The target is eukaryotic thioredoxin: MVHHVKDQGDLEAKLTEAGASLVVIDFFATWCGPCKIIAPKLEELSAEYPDVVFLKVDVDECEDIATDYNISAMPTFVFIKNKEKVESFSGASYDLLKEKVLKLK

The starting binder is a nanobody, numbered sequentially along its chain: DVQLVESGGGLVQPGGSLRLSCAASGFTDPIDSMGWFRQAPGKEREFIGAIDVPSGAKYYEVSEKGRFTISRDNSKNTLYLQMNSLRPEDTAVYYCAALVDGGGGLLKRYWGQGTLVTVSS

Predicted structure:
């Protein structure tokens, strides 16, 4: 459901495969409590909206990707269409996450 | 004036031990968790482990093989890394990091300046 991005090449491949579909990227860390709390809800959302591509990036595993997206707070959700960032927000708000997915899909 | 200041680095022989400290000061928001990272020459920074401040729960990178132990002194807001059975491949700059609760389920990450550990005969 939610794809764990392994490196920059993997991210680029997923963005290319998504085409015009909405892509949601969850920037997280394994030691981030709020990140762990929202993670199962993100999985539920990915099952509910299979036409949306859900990715997750461990900022400690993929520091280069996190730097490219200027990630300084967690969790941070980045929304992409046609390989362009269209929105982002930080914080473990499932209501806001679902609102943005519905609006942008 | 938020600061994370590491200390305790230095030169140690293979098989030796070191205890690193990280003092946190100036934070007005609650510290959620504190952790240790290291960066060896020519490599990416890697996670060692962290402690959840409210609960005391500890998280370690699986590959550490039990040689490293994280602890925290609640009264001094100080994080420790006990390193035993040191090897030359443990040579790195060791960084302290903190996740600070900004409210709304948002954690901000702060870094220390690092302390150098050299393991060499």

No measurements enter this account: every structure and every effect on binding is predicted.

## Trial 1: D52Y and K108Q

Compared with the starting design, D52Y and K108Q together produce far looser predicted binding. The binder's Asp52, in CDR2, has no stable contact to lose, and Lys108, in CDR3, only grazes target Ser72 and Ala73. The variant cannot be placed reliably on the target, and the old contacts do not explain why. The starting design remains the running best.

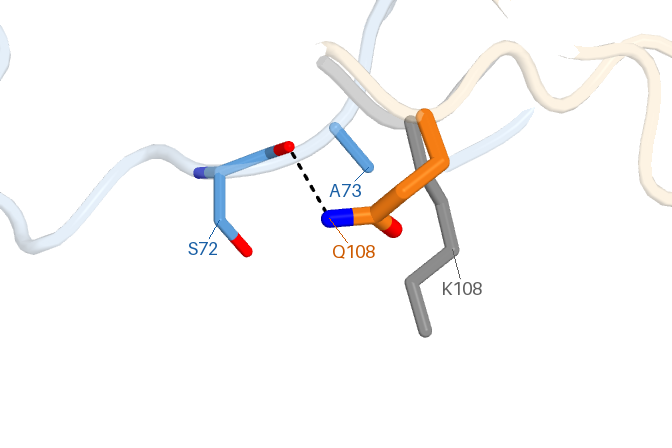
K108Q beside target Ser72 and Ala73, with the old side chain in gray, the new one in orange and target residues in blue. Only one of the repeated predictions is pictured each time, with dashes for its possible hydrogen bonds; the text counts only contacts that most of the models share.

## Trial 2: G104L, G105R and L107W

With G104L, G105R and L107W in CDR3, the binder's hold is expected to loosen greatly. In the running best, Gly104 brushes target Gly91 and Ala92, and Gly105 forms a backbone hydrogen bond with Ala92. Binder Leu107 rests against target Cys32 and Pro34 while pairing its backbone with Met74. No dependable complex emerges for the variant, perhaps because three larger side chains crowd a loop that must approach closely.

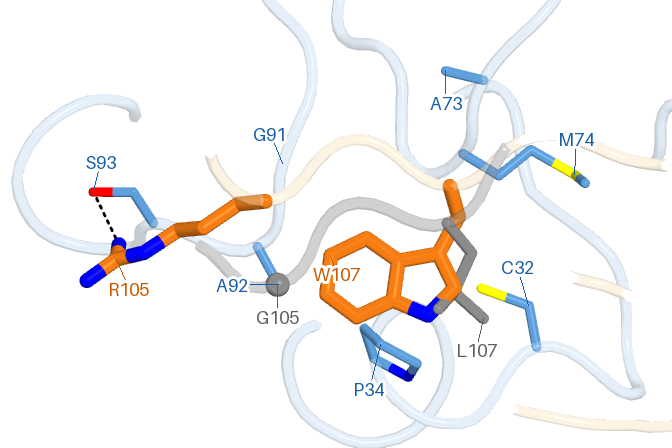
L107W and G105R, with target Cys32, Pro34, Met74 and Ala92.

## Trial 3: D32Q, L99I and L107Y

After D32Q, L99I and L107Y, the binder is predicted to hold on far more loosely than the running best does. Its Asp32, in CDR1, only skims target Gly33, but the two CDR3 leucines cover target Trp31, Cys32 and Pro34. Isoleucine branches closer to the backbone and tyrosine adds a ring, so either could disturb that fit. The variant's placement is too uncertain to tell.

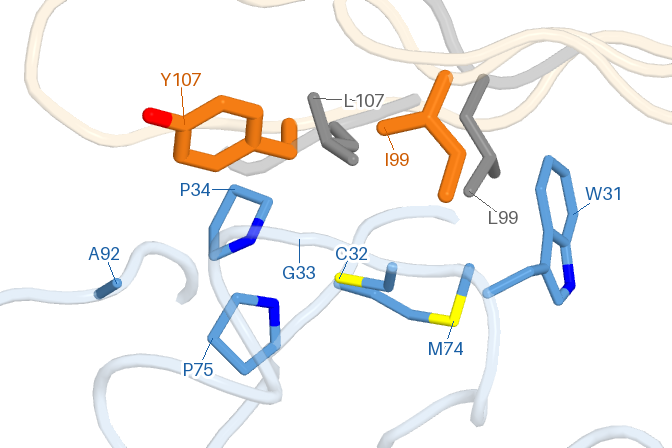
L107Y and L99I, with target Trp31, Cys32, Pro34 and Met74.

## Trial 4: D52Y

Judged against the running best, D52Y alone diminishes predicted binding. It replaces a small acidic CDR2 residue that has no lasting target contact with a large aromatic one, and no reliable pose is found. The contacts offer no explanation. The drop is smaller than when K108Q accompanies this mutation in trial 1.

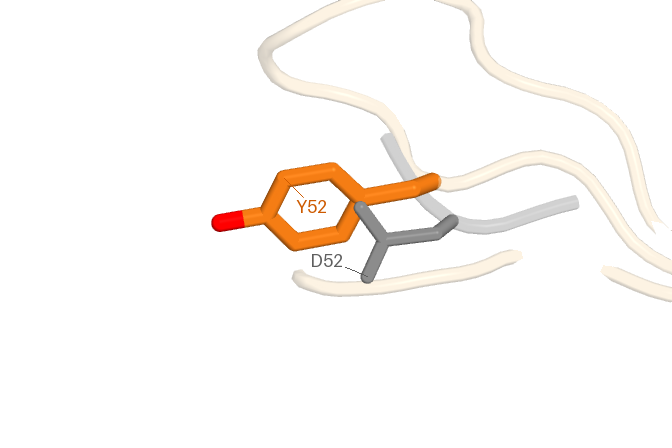
D52Y, with no target residue near enough to draw.

## Trial 5: G35W, L99W and R109W

The variant with G35W, L99W and R109W is predicted to be strongly affinity-lowering. Binder Gly35, in CDR1, just reaches target Trp31, against which Leu99 also lies. Arg109, in CDR3, makes a salt bridge with target Asp60, bonds backbone to backbone with Ser72 and leans on Met74. The variant has no trustworthy pose, plausibly because the tryptophans crowd the site and remove a charge pair.

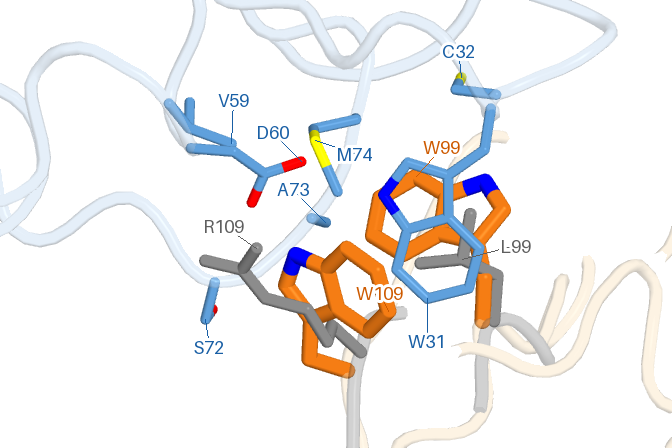
R109W and L99W laid onto the earlier design's pose, with target Trp31, Asp60, Ser72 and Met74.

## Trial 6: S33T and G35Y

On this prediction, S33T and G35Y would make binding much weaker. Both CDR1 positions border target Trp31, with Ser33 pressed against it and Gly35 at the edge of contact. Larger side chains may take up room that the indole ring needs, although there is no reliable model of the variant complex to confirm it.

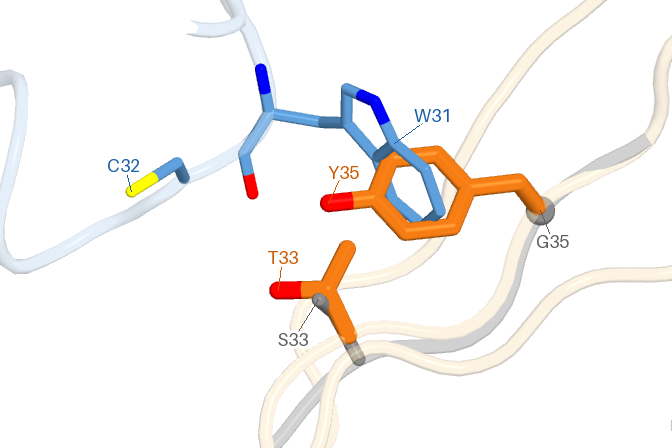
G35Y and S33T laid onto the earlier design's pose, with target Trp31 and Cys32.

## Trial 7: G35S, L106T and L107Y

Compared with the running best, G35S, L106T and L107Y produce roughly equivalent predicted binding. The binder, however, sits differently. Its Leu106 originally lies against target Ala73 and Ser90, whereas neither Thr106 nor Ser35 keeps a steady contact. Tyr107 meets target Phe89, Leu96 and Lys100 in place of Cys32, Pro34 and Met74. A tie in another pose says little about what the original site tolerates, and the mutations are not kept.

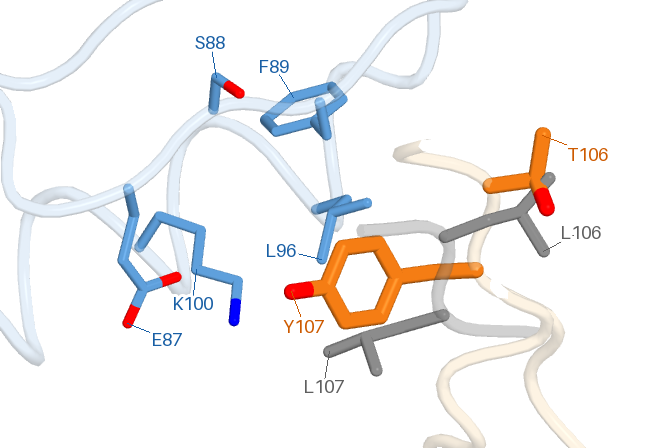
L107Y and L106T, with the earlier binder laid onto the variant's pose beside target Phe89, Leu96 and Lys100.

## Trial 8: A50I

With A50I present, the binder's hold is expected to loosen sharply. Ala50, in CDR2, sets its methyl group against target Trp31, and the isoleucine variant finds no convincing pose. Because the mutation stands alone, the loss belongs to this position. The likely reason is that the space beside the ring is too small for a branched side chain.

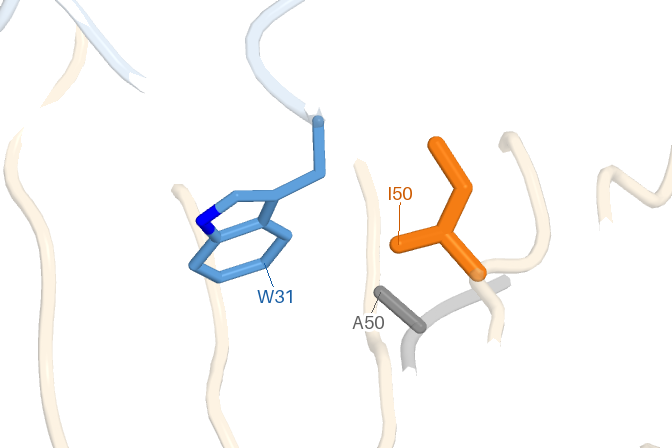
A50I beside target Trp31.

## Trial 9: A50L and L107Y

After A50L and L107Y, the modelled binder holds on much more loosely than the running best does. The mutations enlarge the side chains facing target Trp31 and the Cys32 and Pro34 patch, respectively, and the resulting pose is uncertain. This agrees with a size limit at binder position 50, though Tyr107 may contribute.

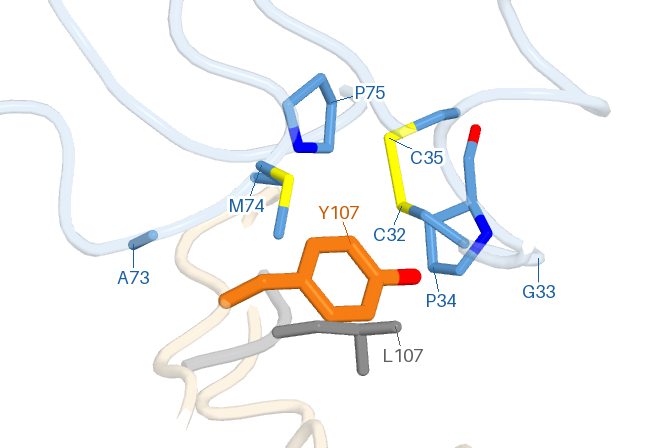
L107Y laid onto the earlier design's pose, with target Cys32, Pro34 and Met74.

## Trial 10: K58T and G102M

Judged against the running best, K58T and G102M confer greatly improved predicted binding. Neither position 58 in CDR2 nor 102 in CDR3 contacts the target steadily, before or after. Elsewhere, binder Leu106 gains a contact with target Gly91. Replacing a flexible glycine might help settle CDR3, but the contacts hardly account for so large a gain, and neither mutation is tested alone. Both enter the running best.

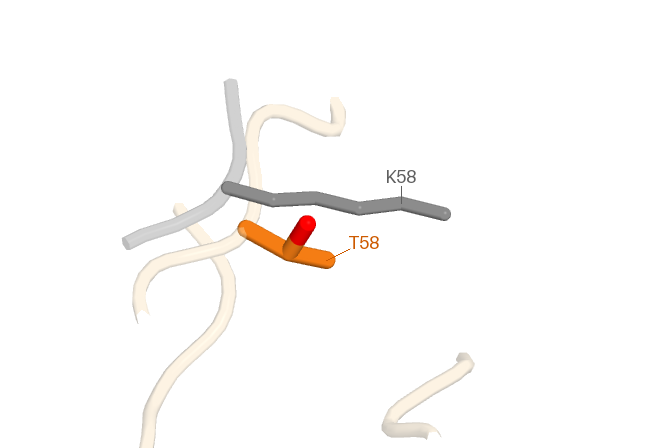
K58T, with no target residue close enough to show.

## Trial 11: D32Y and S33A

The variant with D32Y and S33A in CDR1 is predicted to be affinity-lowering. Tyr32 now lies against target Gly33 and hydrogen-bonds to its backbone, where aspartate only skimmed it. Ala33 keeps serine's contact with target Trp31, and binder Tyr59 gains a hydrogen bond to the Trp31 backbone. These contacts do not explain the loss, a reminder that added interactions need not improve a design.

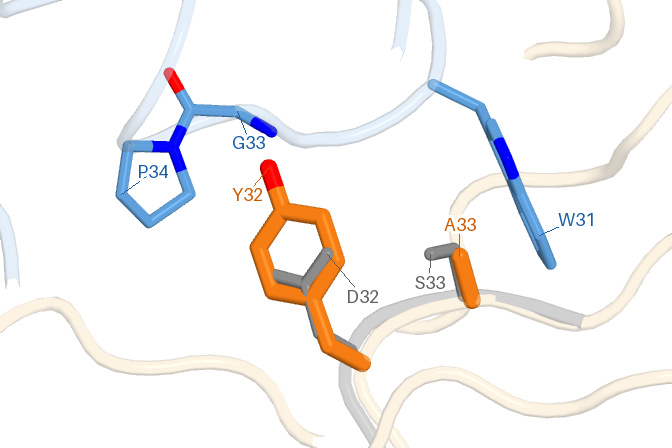
D32Y and S33A, with target Trp31, Gly33 and Pro34.

## Trial 12: L107Y and R109T

By this prediction, L107Y and R109T would make binding far weaker. Both original CDR3 residues pair with the target backbone, at Met74 and Ser72 respectively. Threonine cannot reproduce arginine's salt bridge to target Asp60, and tyrosine may fit poorly against Cys32 and Pro34. The variant has no credible pose, and the two effects cannot be separated.

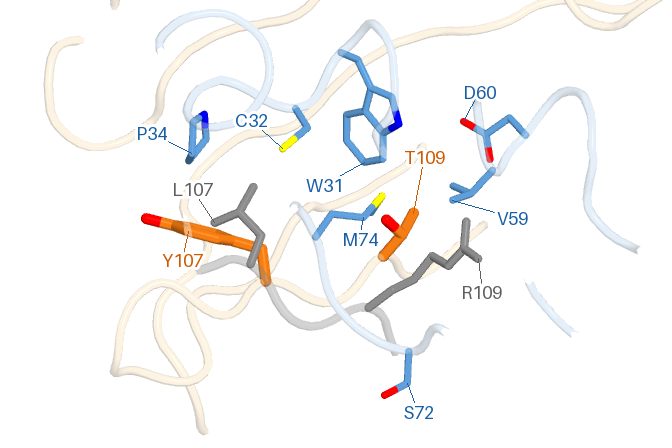
L107Y and R109T, with target Cys32, Pro34, Asp60, Ser72 and Met74.

## Trial 13: K108Q

Compared with the running best, K108Q produces tighter predicted binding. Where lysine only grazes target Ser72 and Ala73, the binder's Gln108 nestles against Ser72 and hydrogen-bonds to both its side chain and its backbone. An amide can donate and accept hydrogen bonds, which probably suits this polar spot. The mutation is carried forward. Its poor showing in trial 1 comes in a different setting, with D52Y and without K58T and G102M.

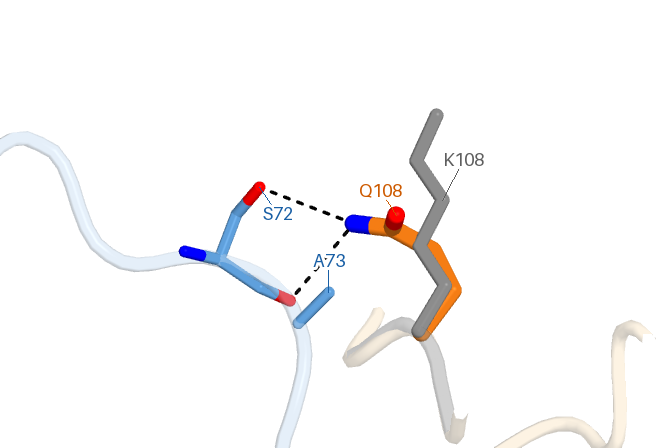
K108Q, with target Ser72 and Ala73.

## Trial 14: G35Q and L99I

Once G35Q and L99I are present, the binder's hold is expected to loosen greatly. Both positions leave target Trp31 as the binder takes another pose. Gln35 hydrogen-bonds to target Asp95 and Glu99, and Ile99 lies against target Leu96. These contacts appear to be a poor exchange for the fit around the tryptophan.

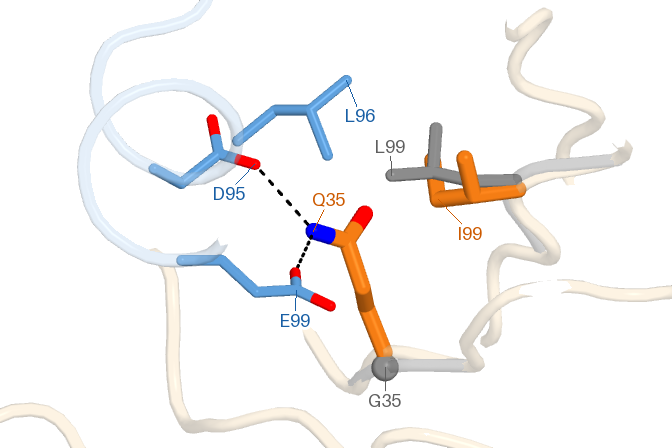
L99I and G35Q, with the earlier binder laid onto the variant's pose beside target Asp95, Leu96 and Glu99.

## Trial 15: G35Y, Y59D and G105A

After G35Y, Y59D and G105A, the binder is predicted to hold on far more loosely than the running best does. There, Gly35 borders target Trp31, Tyr59 in CDR2 rests on it, and Gly105 pairs with the backbone of target Ala92. The variant cannot be positioned with confidence. Crowding at either glycine site and loss of the aromatic contact are all possible causes.

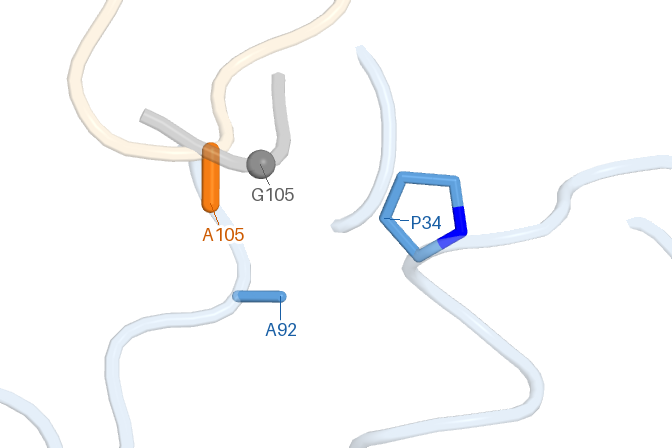
G105A, with target Pro34 and Ala92.

## Trial 16: M34E, D52Y and P54A

Judged against the running best, M34E, D52Y and P54A confer improved predicted binding. Unlike aspartate, Tyr52 reaches target Trp31, lying against it and hydrogen-bonding to its backbone. Glu34, in CDR1, only brushes Trp31, as methionine does, and CDR2 position 54 remains without a stable contact.

D52Y alone is unfavorable in trial 4, so its effect seems to depend on context. Removing the nearby proline might let CDR2 position the ring, but the mutations already carried forward could also matter. All three are kept.

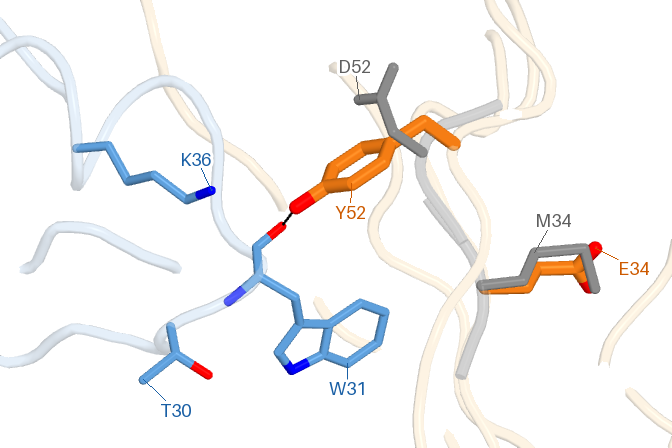
D52Y and M34E, with target Thr30, Trp31 and Lys36.

## The final design and what the target favors

The overall best carries M34E, D52Y, P54A, K58T, G102M and K108Q. Its interface is modelled with confidence, and it is predicted to bind far better than the start.

Its sequence is: DVQLVESGGGLVQPGGSLRLSCAASGFTDPIDSEGWFRQAPGKEREFIGAIYVASGATYYEVSEKGRFTISRDNSKNTLYLQMNSLRPEDTAVYYCAALVDMGGGLLQRYWGQGTLVTVSS

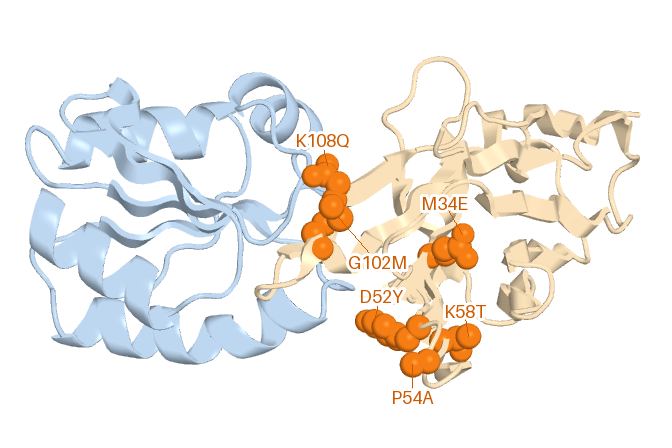
The whole final complex, with the target in pale blue, the binder in pale orange and side chains that differ from the start as orange spheres.

The predictions favor a binder that encloses target Trp31. Small residues at binder positions 33, 35, 50 and 97 appear to leave room for the ring, while Phe37, Phe47 and Leu99 supply hydrophobic surface, joined by Tyr52 in a suitable context.

They also favor a CDR3 that runs close along the target backbone, with Gly104 and Gly105 bonding to target Ala92, Leu107 to Met74 and Arg109 to Ser72. Leucine suits position 106, over target Ala73, Ser90 and Gly91, and position 107, over Cys32 and Pro34. The preferred polar partners are an amide at 108 for target Ser72 and arginine at 109 for target Asp60. Framework Arg45 adds a salt bridge to target Glu63 in the final model.

The clearest thing to avoid is bulk at binder position 50. Large residues at 35, aromatics at 107 and replacements of Leu99, Gly105 or Arg109 also look unfavorable at this site, though they are tested only in combinations. Positions that make no contact are still worth varying, since the largest predicted gain comes from such a pair.